Biochemist: The site on this Tudor domain-containing protein from Clupeocephala mixes exposed strand backbone, aromatic side chains and charges of both signs. How does a minibinder satisfy all of them while competing with water?

The target is: MSLSSTVASKAEGHHHHHHHHHHHHHQHVARSEDGRLFYDNKWYSRGQAICITRKEEYPISAIITAINHDEVWFKRLDGSKSKLYISQLQKGKYIINHS

The starting binder is: SEIERERERLIRRLVRMYQRYLKLNPEAKEEGIPLELSFRAGGMEIEAELDPTATEEELEEKFRNFDREEKKEIIREIGYAIFLSELANQ

A model of the two together, with the target as the first chain:
């Protein structure tokens, strides 16, 4: 059935074009699992050194102090304490990398 | 770059503002009482302390640990502390 296959491909193409631009926000995979954070295909654990970056800012160095269901806590080099909701990583507002 | 120049301006401003705060509150320096900061910038919630015995160089280095928007929030926090101190000294 080559005709139906061709028609399905064209219709699918229009549907694909229609949908991929309607989702204007980009979600990132970020989740807490067993006290660890899975983010951008990497695992993060308490005690690990990271860099945290908000768009168009210099990265900030920190150490993860806690990861719970919906939050990541960290301590900066100056001793300041910071909290970031995992949803902020999912929304792409912040980026984390290993140092 | 423009971001780096603004970073340095904000750091210098923060140092000067905290030094003014300490002049208005000499007991904080004498007794080692830190100024506690608690604020939100974007999606980040931050708790920090400013050491009244820190040298100017130590203060500059501490402020380098905050991004531009966080520094602007710290300006507001110290500014409010200065305002309250001026009222208390009337």

Structural biologist: It begins by pairing its second strand with the target's backbone at Lys81 and Lys83, while nearby loops and helices meet the charged groups. Every structure here is computed, so each effect on binding is a prediction rather than a measurement.

Biochemist: With that as the working design, take G42Y+E45Y. What do the original residues touch?

Structural biologist: Binder Gly42, in a loop, grazes target Arg54 and Tyr94. Binder Glu45 lies against target Lys83, sharing a backbone hydrogen bond and a salt bridge. The variant comes out far behind in the prediction, with no reliable placement on the target. A ring may crowd the loop, but either mutation could be responsible.

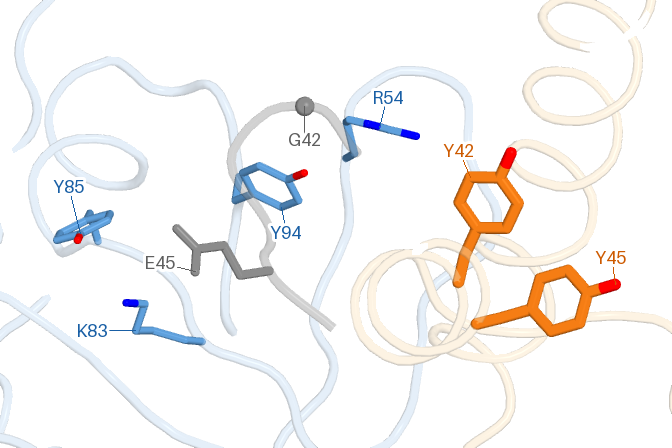
G42Y+E45Y laid onto the earlier design's pose near target Arg54, Lys83 and Tyr94, with old side chains gray, new ones orange and target residues blue. The close-ups each come from a single predicted structure, whose polar contacts are dashed; the text follows the consensus of the predictions, so the two can differ.

Biochemist: What about G43K, next door?

Structural biologist: Binder Gly43 hydrogen-bonds to target Tyr94 through its backbone. Lysine comes out behind in the prediction. It keeps that bond and reaches target Gln88, but binder Glu4 loses target Tyr58. Perhaps the loop needs a conformation that glycine adopts more easily.

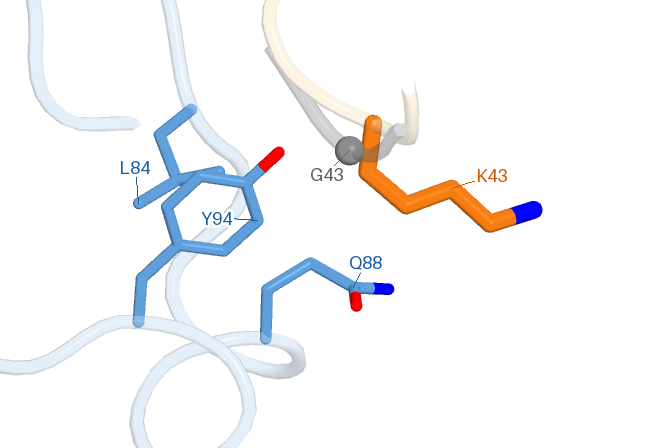
G43K with target Leu84, Gln88 and Tyr94.

Biochemist: And K62G, in the binder's third helix?

Structural biologist: Binder Lys62 rests against target Asp78, forming a salt bridge and hydrogen-bonding to its backbone. The prediction puts this variant behind. Glycine hardly reaches Asp78, and contacts gained elsewhere apparently cannot compensate. Glycine also tends to destabilize helices.

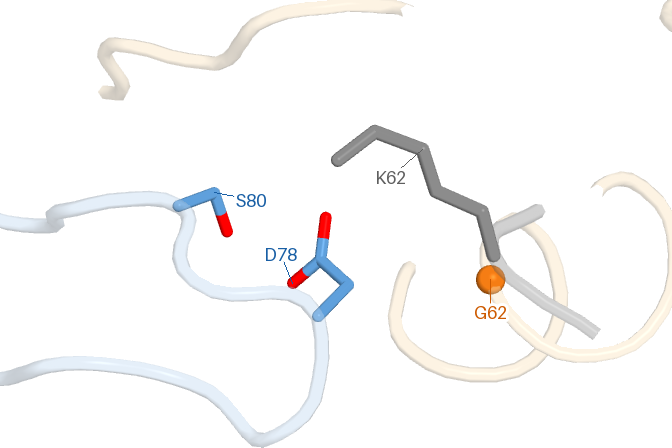
K62G with target Asp78 and Ser80.

Biochemist: How does E47Q fare?

Structural biologist: Binder Glu47 pairs backbone to backbone with target Lys81. The variant comes out about level with the working design. Glutamine preserves the pairing, suggesting that the charge matters little here.

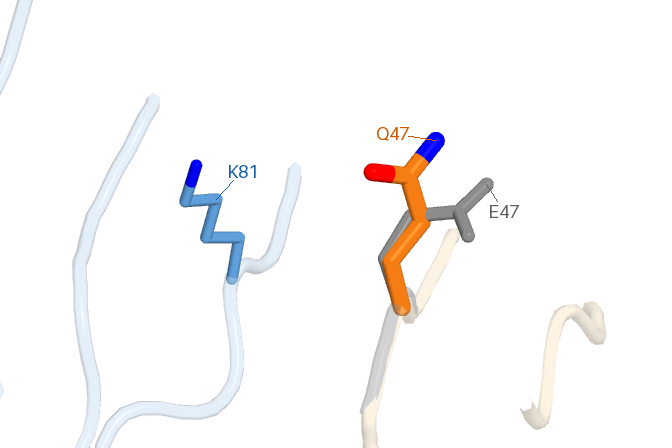
E47Q beside target Lys81.

Biochemist: What happens with A48S+N65G?

Structural biologist: Binder Ala48 only brushes target Ser80. Binder Asn65 leans on target Asp78, and its backbone hydrogen-bonds to target Arg76. The predicted result is roughly a tie. Serine adds contact and a hydrogen bond with Ser80, while glycine keeps the Arg76 bond but gives up Asp78. A gain and a loss may cancel.

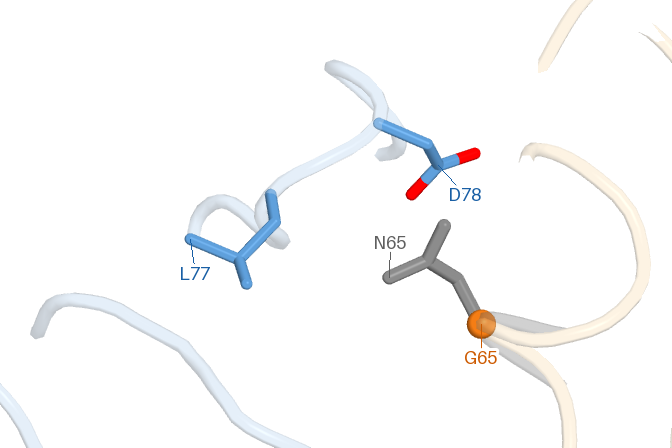
N65G near target Leu77 and Asp78.

Biochemist: What about D67P, in the loop before the binder's fourth helix?

Structural biologist: Binder Asp67 forms a salt bridge with target Arg54 and sits against target Glu57, a like charge. Proline comes out behind in the prediction. It touches target Glu57 and Ile60, but the bridge goes, as does binder Asn65's bond to target Arg76. I suspect the rigid ring distorts the neighboring backbone.

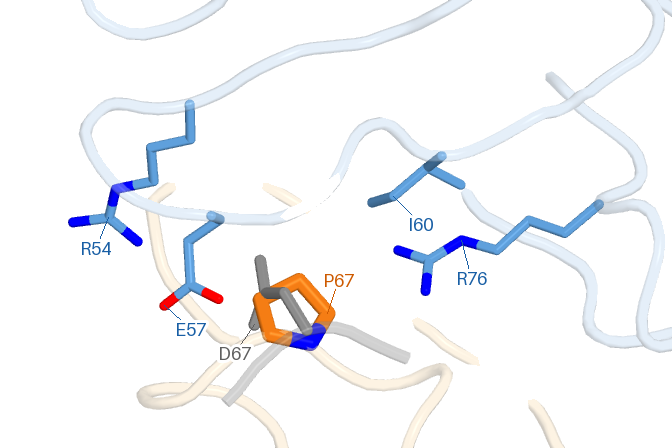
D67P among target Arg54, Glu57, Ile60 and Arg76.

Biochemist: N65Q lengthens a side chain by one methylene. What follows?

Structural biologist: Binder Asn65 meets target Arg76 and Asp78, and the variant falls behind in the prediction. Glutamine keeps both interactions, so the contacts do not explain the result.

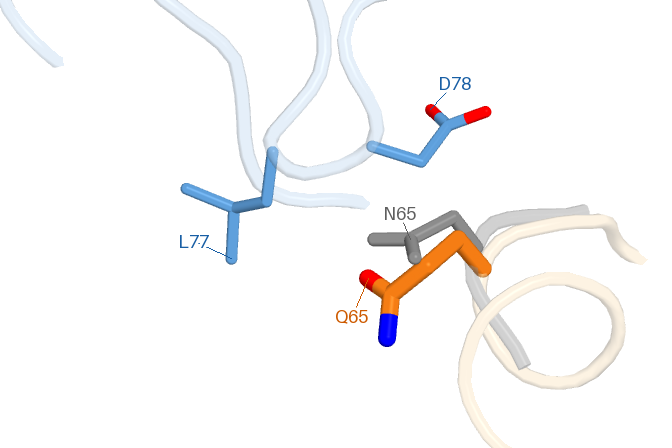
N65Q near target Leu77 and Asp78.

Biochemist: And E4V+N65V?

Structural biologist: This replaces Asn65 along with binder Glu4, which touches and hydrogen-bonds to target Tyr58. The pair comes out far behind in the prediction. Binder Val4 has no lasting target contact, and Val65 still touches Asp78 but loses the Arg76 bond. Binder Phe66 also leaves target Ser80. Branched valine may suit these helical positions poorly, though the two effects cannot be separated.

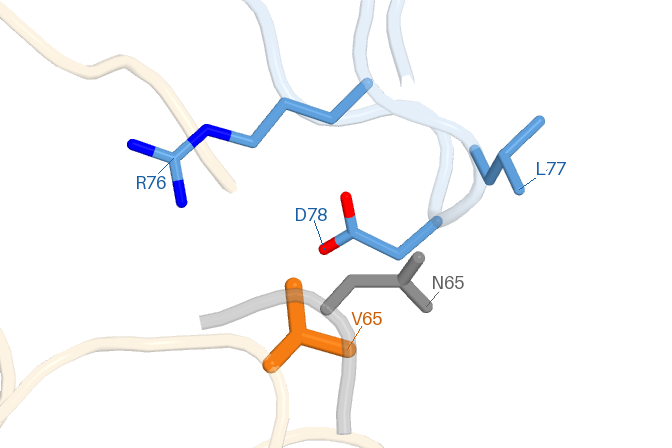
N65V with target Arg76, Leu77 and Asp78.

Biochemist: What does R7H+G42W do?

Structural biologist: Binder Arg7 lies against target Tyr58, and binder Gly42 skims target Arg54 and Tyr94. The prediction places the variant well behind. Histidine retains Tyr58 and tryptophan presses against Arg54 and Tyr94, yet binder Gly43 loses its Tyr94 bond. Bulk may displace the loop, although histidine could contribute too.

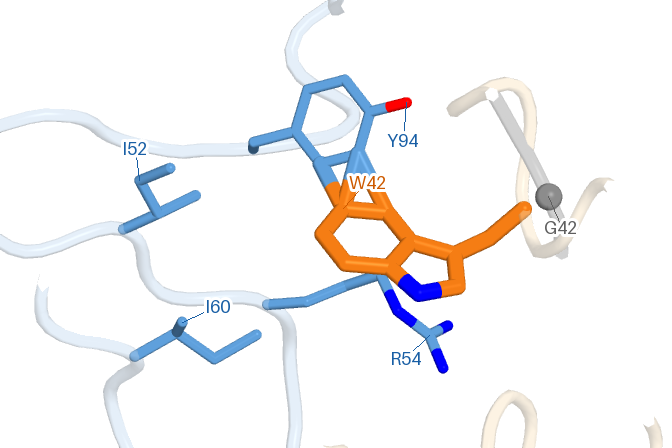
G42W among target Ile52, Arg54, Ile60 and Tyr94.

Biochemist: How about I46V+T53N?

Structural biologist: Binder Ile46 makes glancing contact with target Arg76, Lys81 and Ser82, while binder Thr53 has no consistent partner. Predicted binding is essentially unchanged. Valine is just as loosely engaged, and asparagine finds no partner either. Neither appears to offer the target anything new.

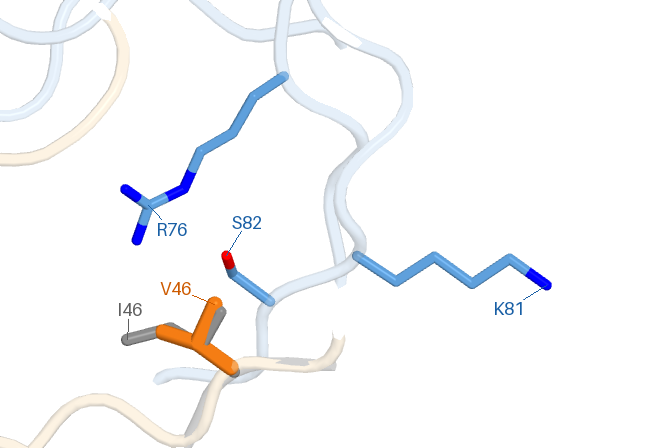
I46V facing target Arg76, Lys81 and Ser82.

Biochemist: And A41D+F66V?

Structural biologist: Binder Ala41 hydrogen-bonds through its backbone to target Tyr94, and binder Phe66 rests on target Ser80. This variant comes out far behind, with no dependable modeled arrangement. Burying a carboxylate or removing an aromatic ring could each be costly, but those are guesses.

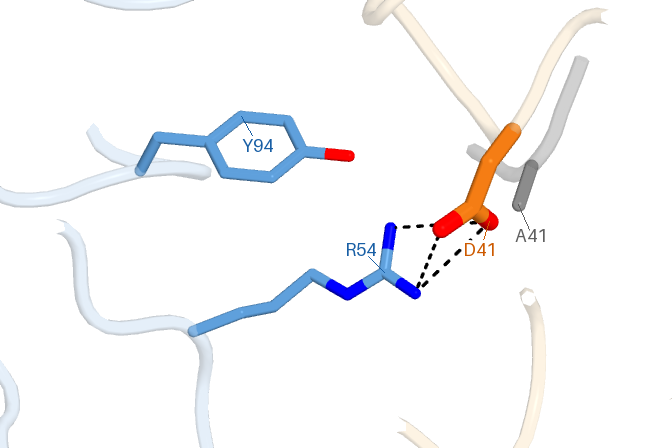
A41D near target Arg54 and Tyr94.

Biochemist: What about A48T alone?

Structural biologist: Binder Ala48, on the second strand, scarcely reaches target Ser80. Threonine comes out ahead in the prediction and enters the working design. It nestles against Ser80 and hydrogen-bonds to it, even as binder Glu4 loses target Tyr58 and binder Arg68 loses its bridge to target Glu57. Like serine, it supplies a hydroxyl, and its branching probably suits the strand.

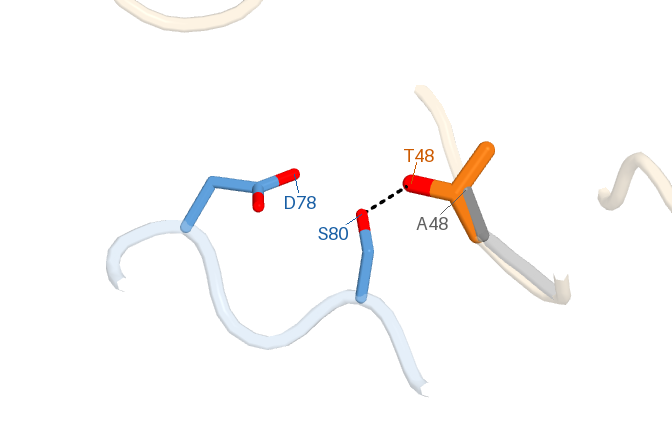
A48T with target Asp78 and Ser80.

Biochemist: With Thr48 in place, what does N65G do?

Structural biologist: Binder Asn65 still meets target Arg76 and Asp78. The variant comes out behind in the prediction. Glycine retains the backbone bond but loses Asp78, which fits the idea that A48S masked a cost earlier. Since glutamine also fell behind, asparagine's particular shape may matter.

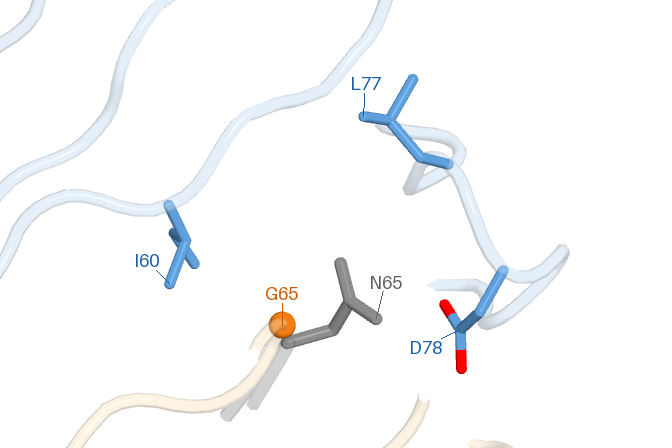
N65G with target Ile60, Leu77 and Asp78.

Biochemist: And M44I?

Structural biologist: Binder Met44 sits in a largely hydrophobic patch formed by target Phe74, Ser82, Leu84 and Tyr94. The prediction has isoleucine about even, so methionine stays. Isoleucine loses Ser82 but keeps the rest, and binder Phe66 gains target Arg76. Either aliphatic side chain seems able to cover the patch.

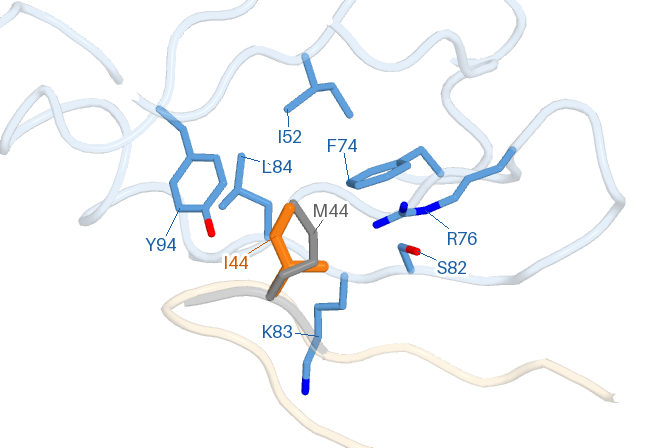
M44I amid target Phe74, Ser82, Leu84 and Tyr94.

Biochemist: What if they are combined as M44I+N65G?

Structural biologist: Binder Met44 covers that patch while Asn65 meets target Arg76 and Asp78. The combination lands behind in the prediction. The contact changes repeat those of the separate mutations, whose outcomes point to N65G as the likely cost.

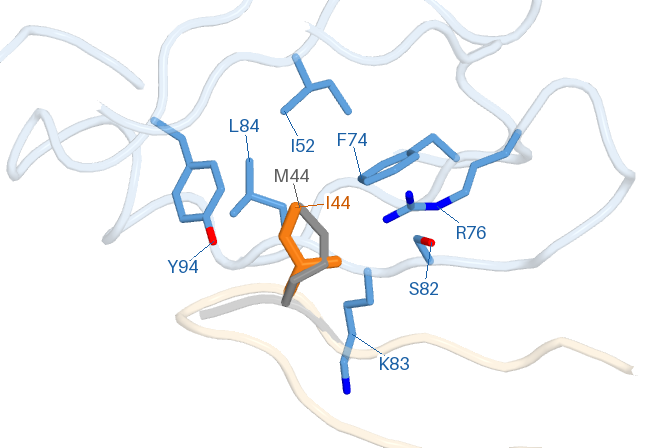
M44I, from the paired variant, with target Phe74, Arg76, Leu84 and Tyr94.

Biochemist: How does G42T+M44Y turn out?

Structural biologist: Binder Gly42 lies at the margin of target Arg54 and Tyr94, and Met44 occupies the neighboring patch. The variant comes out a long way behind, and its modeled position is uncertain. Tyrosine may be too large, or threonine may strain the loop. Every Gly42 replacement so far has fared badly, but always alongside another mutation.

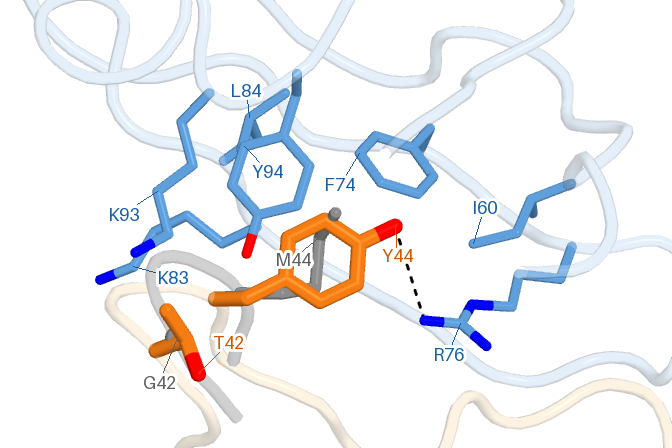
G42T+M44Y near target Phe74, Leu84, Lys93 and Tyr94.

Biochemist: What about R7Y+N65K?

Structural biologist: The starting contacts are binder Arg7 with target Tyr58, and binder Asn65 with target Arg76 and Asp78. The prediction leaves this pair far behind, without a trustworthy docking geometry. Lysine might be repelled by Arg76, but with no contacts to inspect, neither mutation can be singled out.

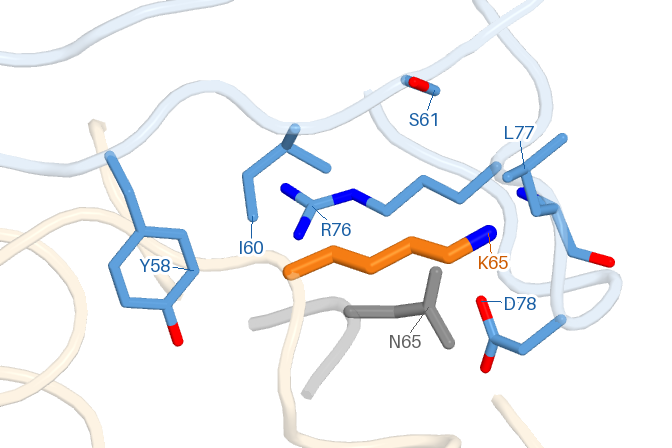
N65K laid onto the earlier design's pose near target Tyr58, Arg76 and Asp78.

Biochemist: And E45R+I46T?

Structural biologist: Binder Glu45 has its backbone pairing and salt bridge with target Lys83, while binder Ile46 lightly touches target Arg76, Lys81 and Ser82. This variant comes out ahead in the prediction, and both mutations join the working design. Arginine gives up the bridge but keeps the pairing and contact with Lys83. Threonine hydrogen-bonds to Arg76 and Ser82, and binder Glu4 regains its bond to target Tyr58. A hydroxyl plausibly suits these polar neighbors better than the similarly shaped valine, though neither mutation is tested alone.

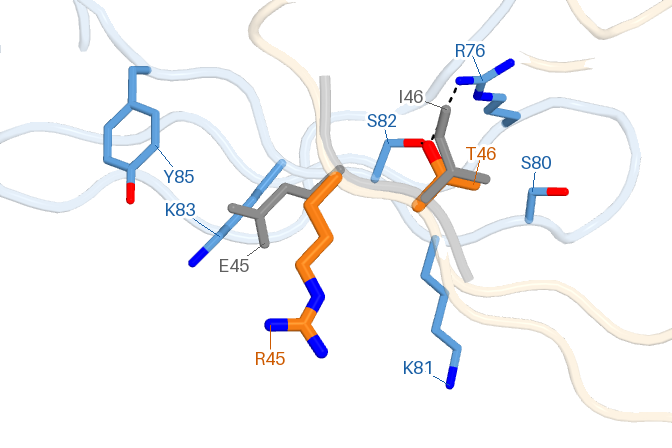
E45R+I46T along target Arg76, Lys81, Ser82 and Lys83.

Biochemist: What does R13E+D67S do?

Structural biologist: Binder Arg13 has no persistent target contact, while binder Asp67 touches target Arg54 and Glu57 and forms a salt bridge with Arg54. The prediction shows little difference, so the working design stands. Binder Glu13 remains unengaged, and serine keeps only Glu57. The bridge thus looks dispensable here, hinting that proline's earlier cost came from its backbone.

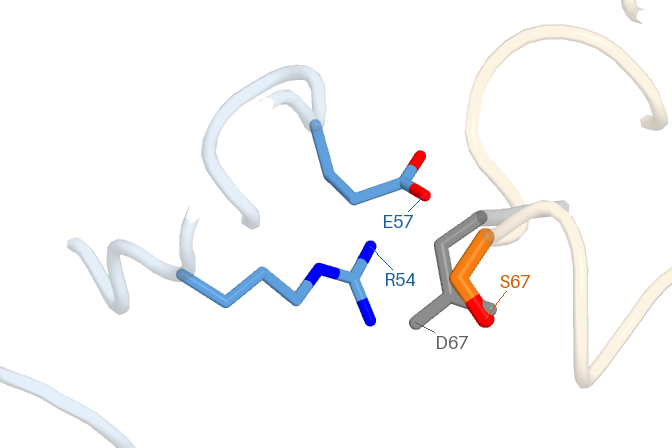
D67S beside target Arg54 and Glu57.

Biochemist: Which design is best overall?

Structural biologist: The one carrying E45R+I46T+A48T, which comes out ahead of the start and has a confidently predicted interface.

Its sequence is: SEIERERERLIRRLVRMYQRYLKLNPEAKEEGIPLELSFRAGGMRTETELDPTATEEELEEKFRNFDREEKKEIIREIGYAIFLSELANQ

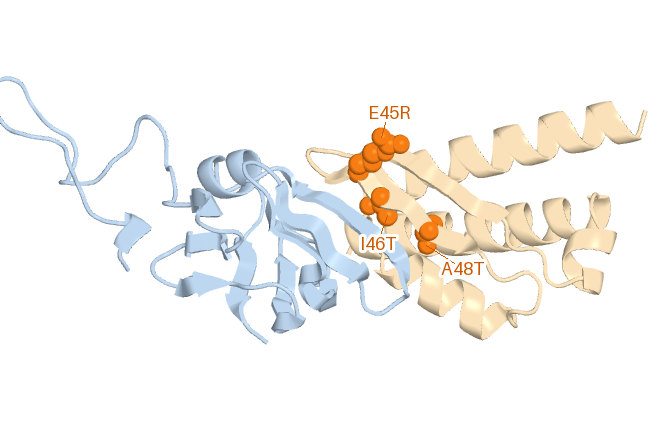
The final complex, with the target pale blue, the binder pale orange and side chains that differ from the start as orange spheres.

Biochemist: So what does this target want from a binder?

Structural biologist: The predictions favor a strand whose positions 45 and 47 pair with the backbone of target Lys83 and Lys81, with no evident need for negative charge at either. They favor methionine or isoleucine at binder position 44, against target Phe74, Leu84 and Tyr94. Threonine suits position 48 opposite target Ser80, and probably position 46, paired with Arg45, opposite target Arg76 and Ser82.

Around that strand, they favor keeping binder Lys62 and Asn65 against target Asp78. Binder Glu4 and Arg7 meet target Tyr58, Phe66 meets target Ser80, and Arg68 and Glu70 form salt bridges with target Glu57 and Arg76, respectively, though none of these is tested alone. In the binder, the predictions argue against lysine at 43, proline at 67 and the tested replacements at 62 and 65. Less certainly, they argue against any side chain at 42 or an aromatic ring at 44.